# Shaping a Minibinder for Dynein Light Chain

A phenylalanine sits on a loop just beyond one of the target's β-strands, offering an aromatic ring to any partner lying alongside. The target is dynein light chain from Branchiostoma, and the design was a 72-residue minibinder. All structures and binding effects below were predicted from computer models, and none was measured.

Target sequence: MAAVKQAVKDLFQSDDSSDPGDVKVNIKQCEMPDDMKDHAVATAKPLVAEKKPHKDIASALKKEFDGKYEPTFVCIVGTDFGSSITHTKDCFIYMYMNKTAIMLFKV

Starting binder: GEDDPFELSLPLGDALGLPVSFVLESPDVVPVVDKEANLIRFRAKDKSPEARAELRRAHEAFAREIEAARAQ

In silico complex, binder last:
């Protein structure tokens, strides 16, 4: 009885163990308000922690930002790509989460 | 010149209201946002045949994503 209850608890706790706090975030460039930046990080971190495909991360970020803020946003997700953006007051963030590069900006 | 990358230019305006997002799986492709021209371009990171081939593949993939989104 007790051993079975403990095994079930371990399974449920293990299922919840994709901890976004373990994702290393390195913001390379940010030209957006702090609240918007924080929301981008909070939206992307769990998806990276769950190892979602890059297309799913990009689609989720775009949908979230188009819905919460004024459209239209573009999101690019991939591996180790560079960025060359200058002179904008529009919303823009370029960051790494572990090895995943994320660029999100408003058009 | 012969060193110019192939480019995929997308308008940053209302044309990107389509449900598209982009994935770059190769470090050989560099996104370049040109807000003055209201465009985003993709450029090979260097002149190597490998980097230019990855740009070509990325360009073709992005074109397919745009066409698929327009069909929705």
């Amino acid at each position: 009885m007790a051993a079975v209850k403990q095994a079930v608890k371990d399974l449920f706790q293990s299922d919840d163990s994709s901890d976004p706090g373990d994702v290393k975030v390195n913001i390379k460039q940010c030209e957006m308000p702090d609240d918007m930046k924080d929301h981008a990080v909070a939206t992307a971190k769990p998806l990276v922690a769950e190892k979602k495909p890059h297309k799913d991360i990009a689609s989720a970020l775009k949908k979230e930002f188009d819905g919460k803020y004024e459209p239209t946003f573009v999101c690019i997700v991939g591996t180790d790509f560079g960025s060359s953006i200058t002179h904008t007051k529009d919303c823009f963030i370029y960051m790494y989460m572990n090895k995943t590069a994320i660029m999100l900006f408003k058009v | 010149g012969e060193d110019d990358p192939f480019e995929l230019s997308l308008p940053l305006g209302d044309a990107l209201g389509l449900p598209v997002s982009f994935v770059l799986e190769s470090p050989d492709v560099v996104p370049v946002v040109d807000k003055e021209a209201n465009l985003i371009r993709f450029r090979a990171k260097d002149k190597s045949p490998e980097a230019r081939a990855e740009l070509r593949r990325a360009h073709e993939a992005f074109a397919r994503e745009i066409e698929a989104a327009r069909a929705q």

Each step made several substitutions in the parent sequence, the best binder so far, and was compared with it. Substitutions made together share responsibility for the result.

## 1. Positions 6, 15, 35 and 38

Phe6→Leu, Ala15→Val, Lys35→Leu and Asn38→Lys had a large positive predicted effect, and all were carried forward. The starting binder had no reliable placement on the target, but this variant did. Its loop residue Leu35 rested against target Thr88 and Phe105, and Val15 grazed target Thr72, Val74 and Val107. Leu6 and Lys38 made no lasting contact. Replacing a charge with hydrocarbon beside an aromatic ring plausibly helped.

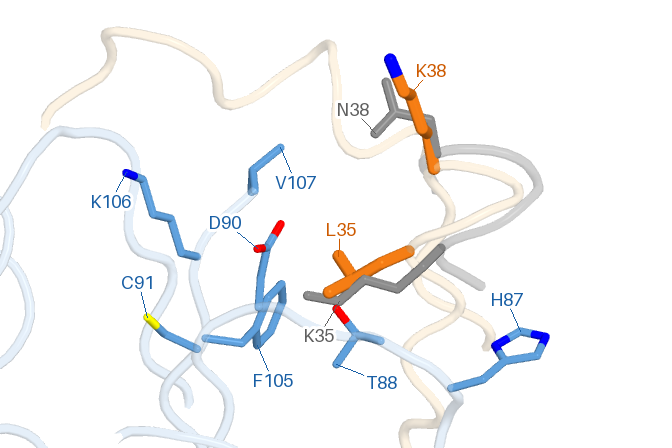
Lys35→Leu and Asn38→Lys near target Thr88 and Phe105, with old side chains gray, new ones orange and target residues blue. Each close-up shows one of several predicted models, with close polar atoms joined by dashes; the discussion ignores those that don't recur across predictions.

## 2. Positions 13, 60 and 63

Gly13→Lys, Glu60→Asp and Ala63→Lys gave a poorer predicted binder and were dropped. Neither the loop position 13 nor the two helix positions touched the target consistently, before or after. Elsewhere, binder Val33 gained contact with target Met103, while binder Phe62 left target Ile76 and binder Glu25 lost its hydrogen bond to the backbone of target Thr79. Any effect was probably indirect.

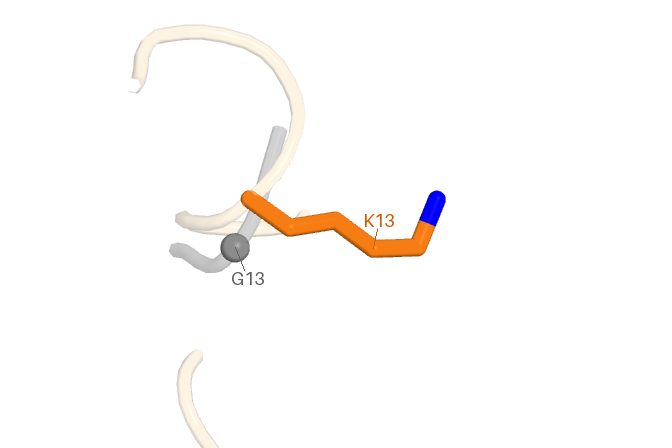
Gly13→Lys, with no target residue close enough to draw.

## 3. Positions 22, 24, 29 and 65

The calculation strongly disfavored Phe22→Leu, Leu24→Ile, Val29→Phe and Glu65→Arg, leaving the binder without a dependable position. In the parent, the second strand paired with the target through backbone hydrogen bonds, while Phe22 covered target Val74 and Ile76 and Leu24 met target Phe81. Val29 only brushed that ring. Reshaping these side chains may have spoiled the fit, and arginine would be expected to repel target Lys55, the salt-bridge partner of Glu65.

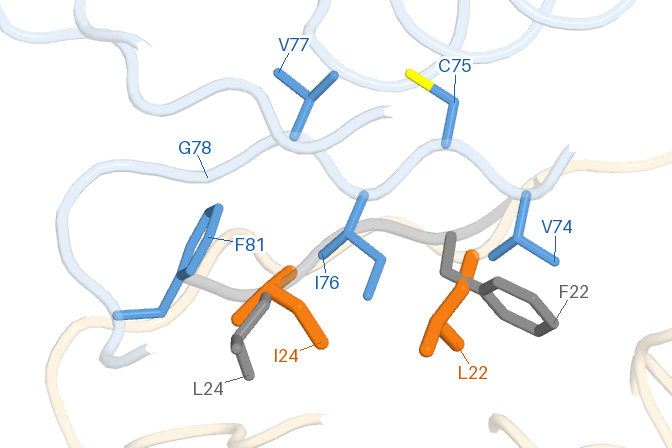
Leu24→Ile and Phe22→Leu beside target Val74, Ile76 and Phe81.

## 4. Positions 20, 25 and 31

Val20→Ile, Glu25→Asp and Pro31→Thr made a much poorer predicted binder, with no clear docking. Val20 had only skimmed target Lys62, but Glu25 had hydrogen-bonded to target His54 and Thr79, and Pro31 had nestled against target Phe81 and Met103. Aspartate keeps the charge with one methylene less reach, and threonine brings a hydroxyl to a nonpolar patch. Either could have mattered.

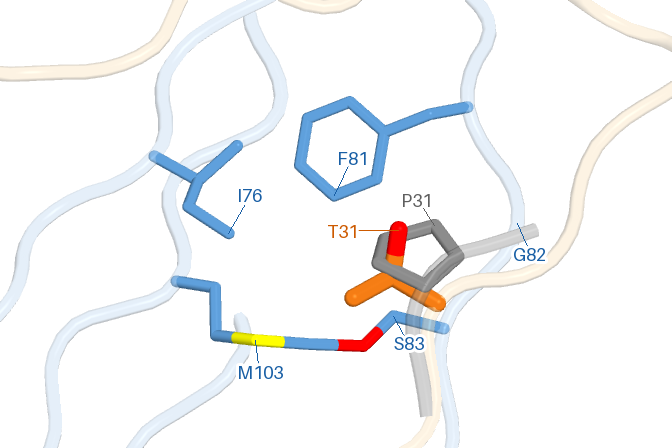
Pro31→Thr near target Phe81 and Met103.

## 5. Positions 15, 35 and 62

For Val15→Ile, Leu35→Phe and Phe62→Leu, the predicted effect was strongly negative. Ile15 settled against target Val74, and Phe35 added target His87 to its neighbors. However, Leu62 on the binder's helix no longer reached target Ile76, although binder Leu24 now did. Binder Ser21 and Glu25 also lost hydrogen bonds to the target backbone. The extra packing may have shifted the binder at the expense of its polar contacts.

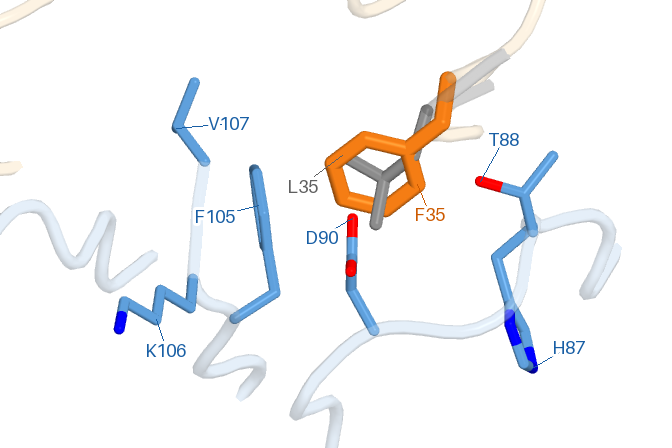
Leu35→Phe beside target His87, Thr88 and Phe105.

## 6. Positions 18, 23 and 65

Leu18→Asn, Val23→Ile and Glu65→Arg were heavily disfavored, and the binder's placement became uncertain. The backbone of Leu18 had hydrogen-bonded to target Lys62, and Val23 had lain against His54 and Lys55 on the target's helix. Isoleucine may have crowded that spot, while arginine again replaced a salt bridge with like charges.

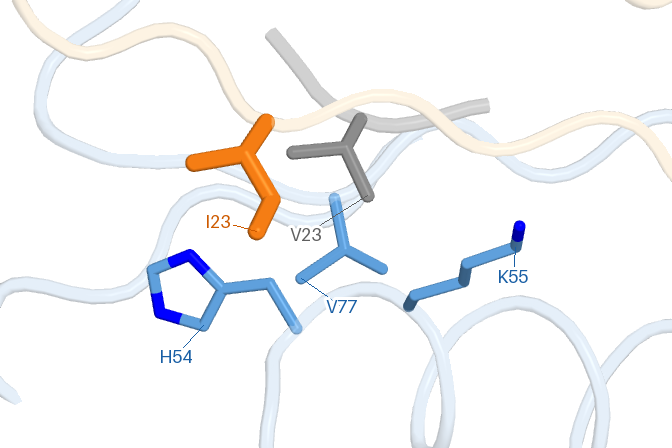
Val23→Ile, laid onto the parent's pose, near target His54 and Lys55.

## 7. Positions 22, 25, 31 and 35

Phe22→Gln, Glu25→Asp, Pro31→Tyr and Leu35→Gln had a large negative predicted effect, and no convincing complex formed. The glutamines put amides where hydrocarbon had covered target Val74, Ile76 and Phe105, and burying an amide without hydrogen-bond partners is costly. Tyrosine also needed far more room than proline beside target Phe81, and the acid at binder position 25 was again shortened.

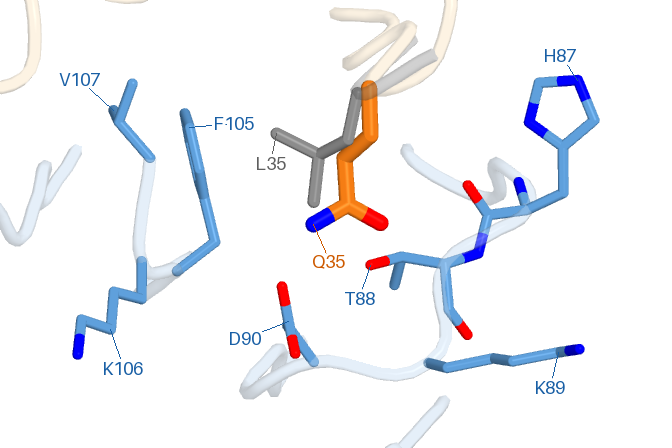
Leu35→Gln, laid onto the parent's pose, near target Thr88 and Phe105.

## 8. Positions 22, 31 and 35

A far poorer predicted binder came from Phe22→Thr, Pro31→Ser and Leu35→Glu, with no settled orientation. All three nonpolar contacts became polar at once. Threonine and serine probably covered target Ile76 and Phe81 poorly, and glutamate brought a charge toward target Phe105, where the starting binder had carried the opposite charge.

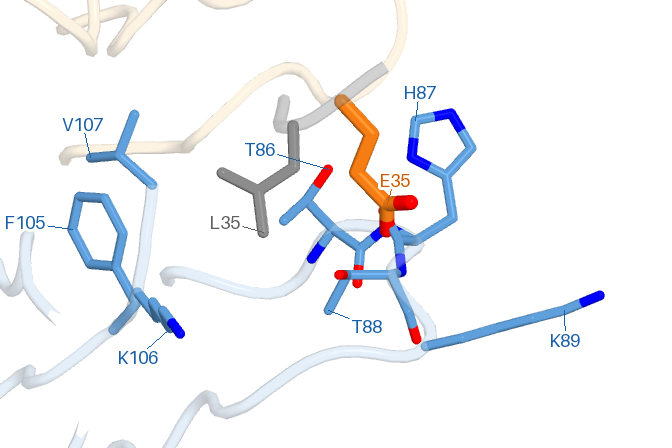
Leu35→Glu, laid onto the parent's pose, near target Thr88 and Phe105.

## 9. Positions 19, 20, 33 and 65

Pro19→Arg, Val20→Leu, Val33→Ile and Glu65→Asp were strongly disfavored by the calculation. Positions 19 and 20 still only brushed target Lys62, and Asp65 kept the salt bridge. On the third strand, Ile33 kept target Phe105, traded target Phe92 for Ile85 and Met103, and bonded to the backbone of target Thr86. Despite further gains nearby, binder Leu12 lost target Phe105, and binder Leu18 and Ser21 lost hydrogen bonds to target Lys62 and Ser59. A tighter fit on one side may have loosened the other.

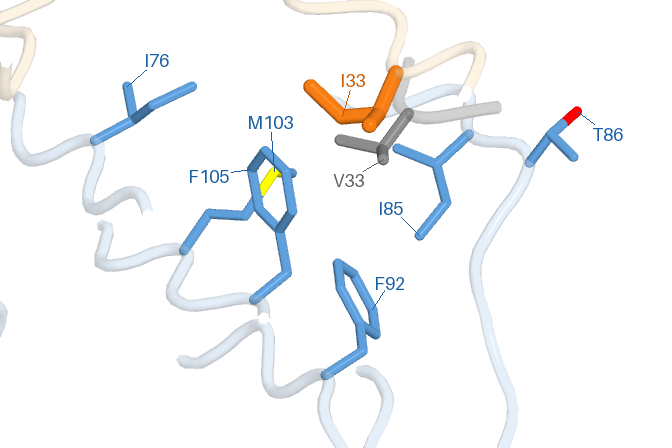
Val33→Ile among target Ile85, Phe92, Met103 and Phe105.

## 10. Positions 21, 22 and 40

With Ser21→Arg, Phe22→Tyr and Ile40→Val, the predicted effect was sharply negative and the docking unreliable. Ser21 had tucked against target Ala58 and hydrogen-bonded to target Ser59, a close fit that arginine would struggle to match. Tyrosine added a hydroxyl to the ring covering target Val74 and Ile76, perhaps without a partner. Ile40 had made only glancing contact with target Ile76.

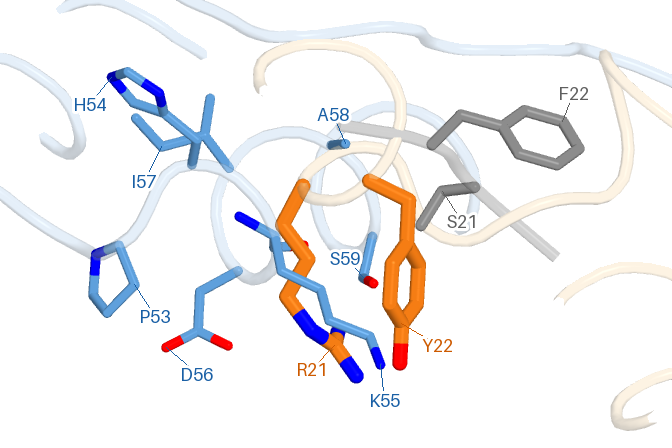
Phe22→Tyr and Ser21→Arg, laid onto the parent's pose, with target Lys55, Ala58 and Ser59.

## 11. Positions 25, 26 and 65

Glu25→Arg, Ser26→Asn and Glu65→Asp produced a much poorer predicted binder that could not be placed reliably. Arginine's side chain donates hydrogen bonds, so it probably could not replace glutamate as an acceptor at target His54 and Thr79. Ser26 had been marginal, just reaching target Phe81, and Asp65 had managed a salt bridge in step 9. That made position 25 the likeliest cause, though an unproven one.

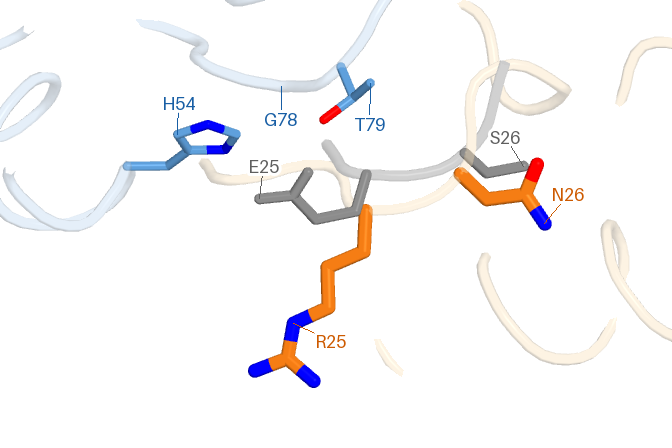
Glu25→Arg and Ser26→Asn near target His54, Gly78 and Thr79.

## 12. Positions 11, 47 and 57

Pro11→Asp, Lys47→Pro and Arg57→Glu gave a better predicted binder, which became the parent sequence. These positions, in the first strand, a loop and the helix, made no stable target contact in either version, so direct contacts did not explain the gain. Proline may have stiffened the loop, or the more negative charge may have suited the target's lysines.

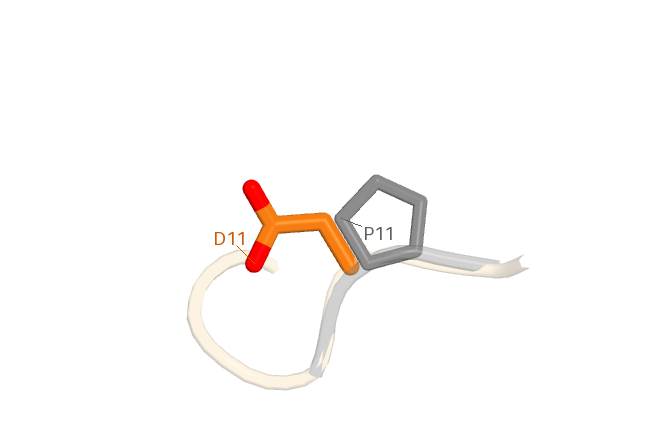
Pro11→Asp, with no target residue near enough to show.

## 13. Positions 21, 24 and 65

The predicted effect of Ser21→Ala, Leu24→Asn and Glu65→Asp was large and negative. Ala21 stayed against target Ala58 but lost the hydrogen bonds to target Lys55 and Ser59. Asn24 kept the backbone pairing with target Val77, yet presented a polar group to target Phe81. Asp65 now scarcely reached target Lys55, suggesting that the shorter acid bridged less dependably. Binder Pro31 and Phe62 also lost target Met103 and Ile76, respectively.

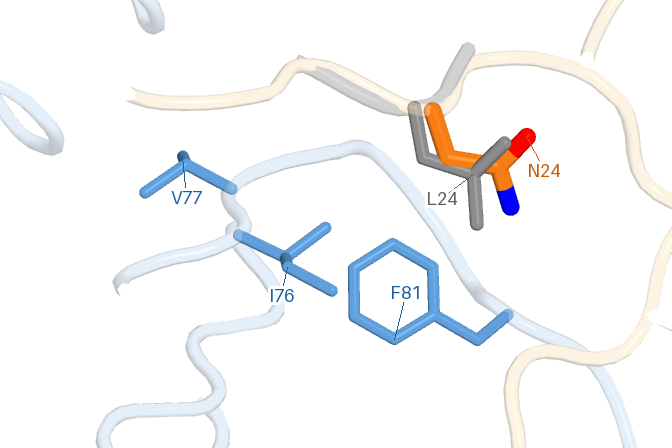
Leu24→Asn beside target Ile76, Val77 and Phe81.

## 14. Positions 18, 23 and 25

Leu18→Val, Val23→Leu and Glu25→Asp were strongly disfavored, and no well-defined complex remained. Each looked conservative. Yet valine's branching might have disturbed the backbone bond to target Lys62, leucine needed more space against target His54 and Lys55, and aspartate may have fallen short of target Thr79. Preserving chemical class had not been enough.

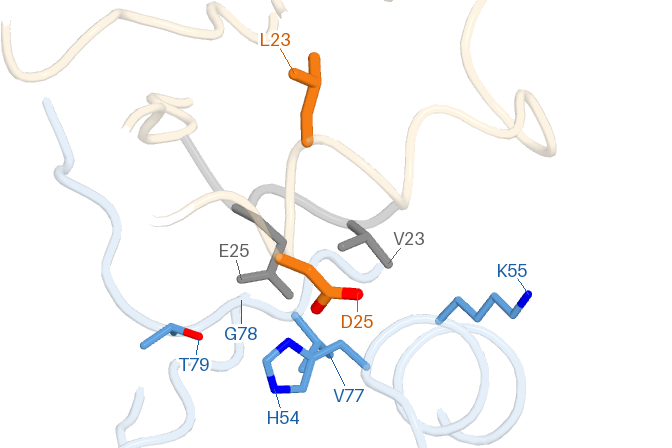
Glu25→Asp and Val23→Leu near target His54, Lys55 and Thr79.

## 15. Positions 12, 33 and 65

Leu12→Trp, Val33→Tyr and Glu65→Trp yielded a far poorer predicted binder with no trustworthy placement. Leu12 had rested on target Phe105 and Val107, and Val33 on target Phe92 and Phe105. Large rings probably overfilled the space around these aromatic residues, while Trp65 gave up the charge that had paired with target Lys55.

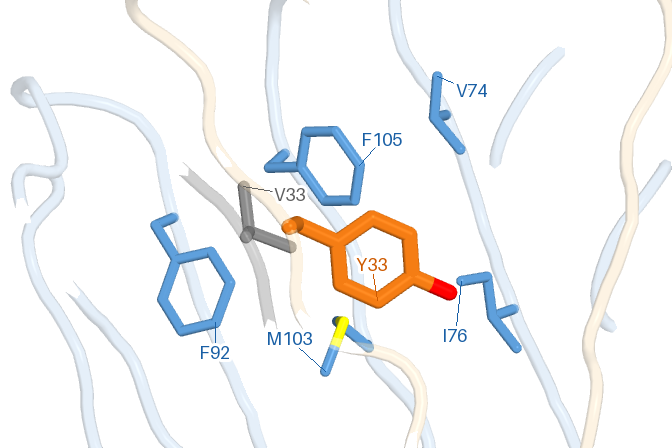
Val33→Tyr, laid onto the parent's pose, near target Phe92, Met103 and Phe105.

## 16. Positions 16, 22, 25 and 30

Leu16→Phe, Phe22→Trp, Glu25→Asn and Val30→Thr had a strongly negative predicted effect, leaving the docking unresolved. The first two enlarged side chains that had fitted against target Val107 and against target Val74 and Ile76. Asn25 lacked glutamate's charge and length, and Thr30 added polarity against target Gly82. Smaller, polar and larger replacements for Phe22 had now all accompanied an unplaced binder, suggesting a shape-specific fit.

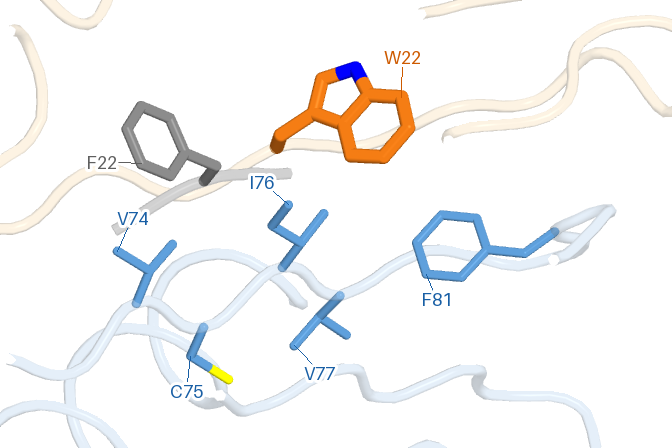
Phe22→Trp beside target Val74, Ile76 and Phe81.

## 17. Positions 24, 30 and 62

The calculation heavily disfavored Leu24→Glu, Val30→Tyr and Phe62→Tyr, and found no firm binding arrangement. Glu24 put a charge where leucine had met target Phe81. Val30 had lain against target Gly82, where close approach to the backbone may have left little room for a ring. Tyr62 added a hydroxyl to the side chain that had touched nonpolar target Ile76.

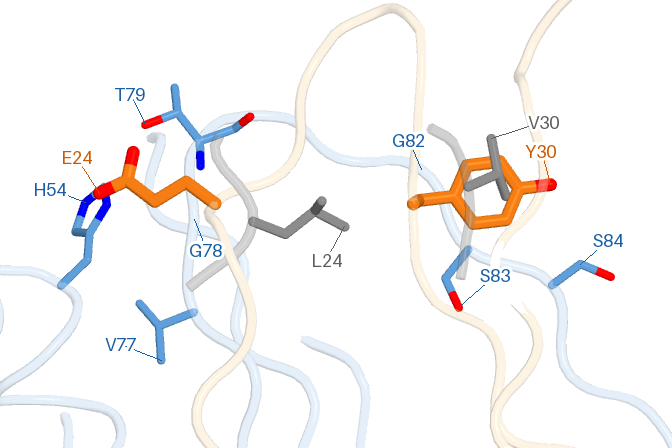
Leu24→Glu and Val30→Tyr, laid onto the parent's pose, near target Val77, Gly82 and Ser83.

## 18. Positions 19, 31 and 33

Pro19→Ala, Pro31→Ala and Val33→Ile made a much poorer predicted binder. Position 19 remained at the fringe of target Lys62. Ala31 lost proline's packing on target Phe81 and its backbone bond to target Ser83, keeping only light contacts. Ile33 again traded target Phe92 for Met103, and here lost the backbone bond to target Thr86. Binder Glu25 also released the backbone of target Thr79. The third strand seemed to depend on the shapes of proline and valine.

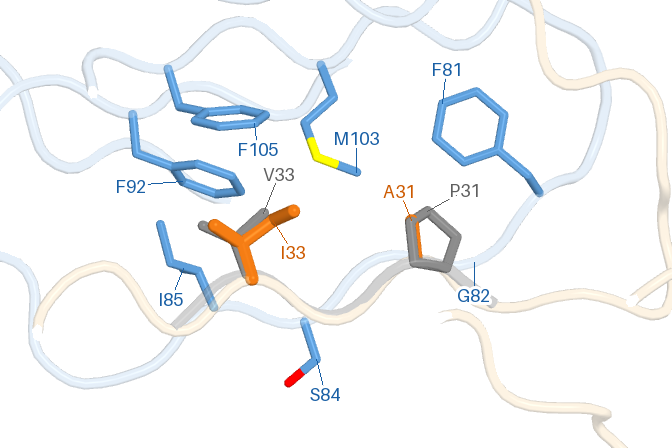
Val33→Ile and Pro31→Ala near target Phe81, Phe92, Met103 and Phe105.

## What the target wants from a binder

The best design came from step 12 and combined Phe6→Leu, Ala15→Val, Lys35→Leu and Asn38→Lys with Pro11→Asp, Lys47→Pro and Arg57→Glu. It was a far better predicted binder than the start, with a confidently modelled interface.

Final binder: GEDDPLELSLDLGDVLGLPVSFVLESPDVVPVVDLEAKLIRFRAKDPSPEARAELREAHEAFAREIEAARAQ

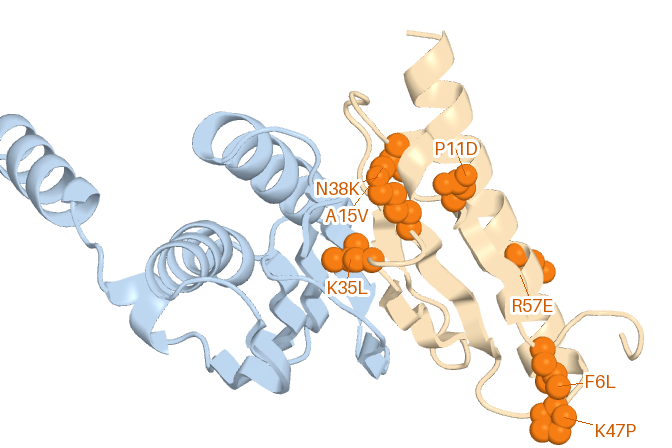
The final complex, with the target pale blue, the binder pale orange and side chains that differ from the start as orange spheres.

The predictions favored backbone pairing on two fronts: binder residues 22 and 24 with target Cys75 and Val77, and binder residues 33 and 35 with target Thr86 and His87. Between them they favored closely sized nonpolar side chains. Binder Phe22 and Phe62 covered target Ile76, binder Leu24 and Pro31 met target Phe81, and binder Leu12, Val33 and Leu35 surrounded target Phe105. Binder Leu16 and Val30 added packing on target Val107 and Gly82.

Along the target's helix, the predictions favored a small hydrogen-bonding residue at binder position 21, a compact valine at 23, and full-length glutamates at 25 and 65, reaching target His54 and Thr79 and target Lys55, respectively.

They disfavored variants with polar groups on the nonpolar patches, bulkier side chains in snug positions, or shortened or reversed acids. Because no substitution was tested alone, these preferences remain inferences, best supported at binder positions 22, 25, 31 and 65, where varied replacements repeatedly accompanied large predicted losses.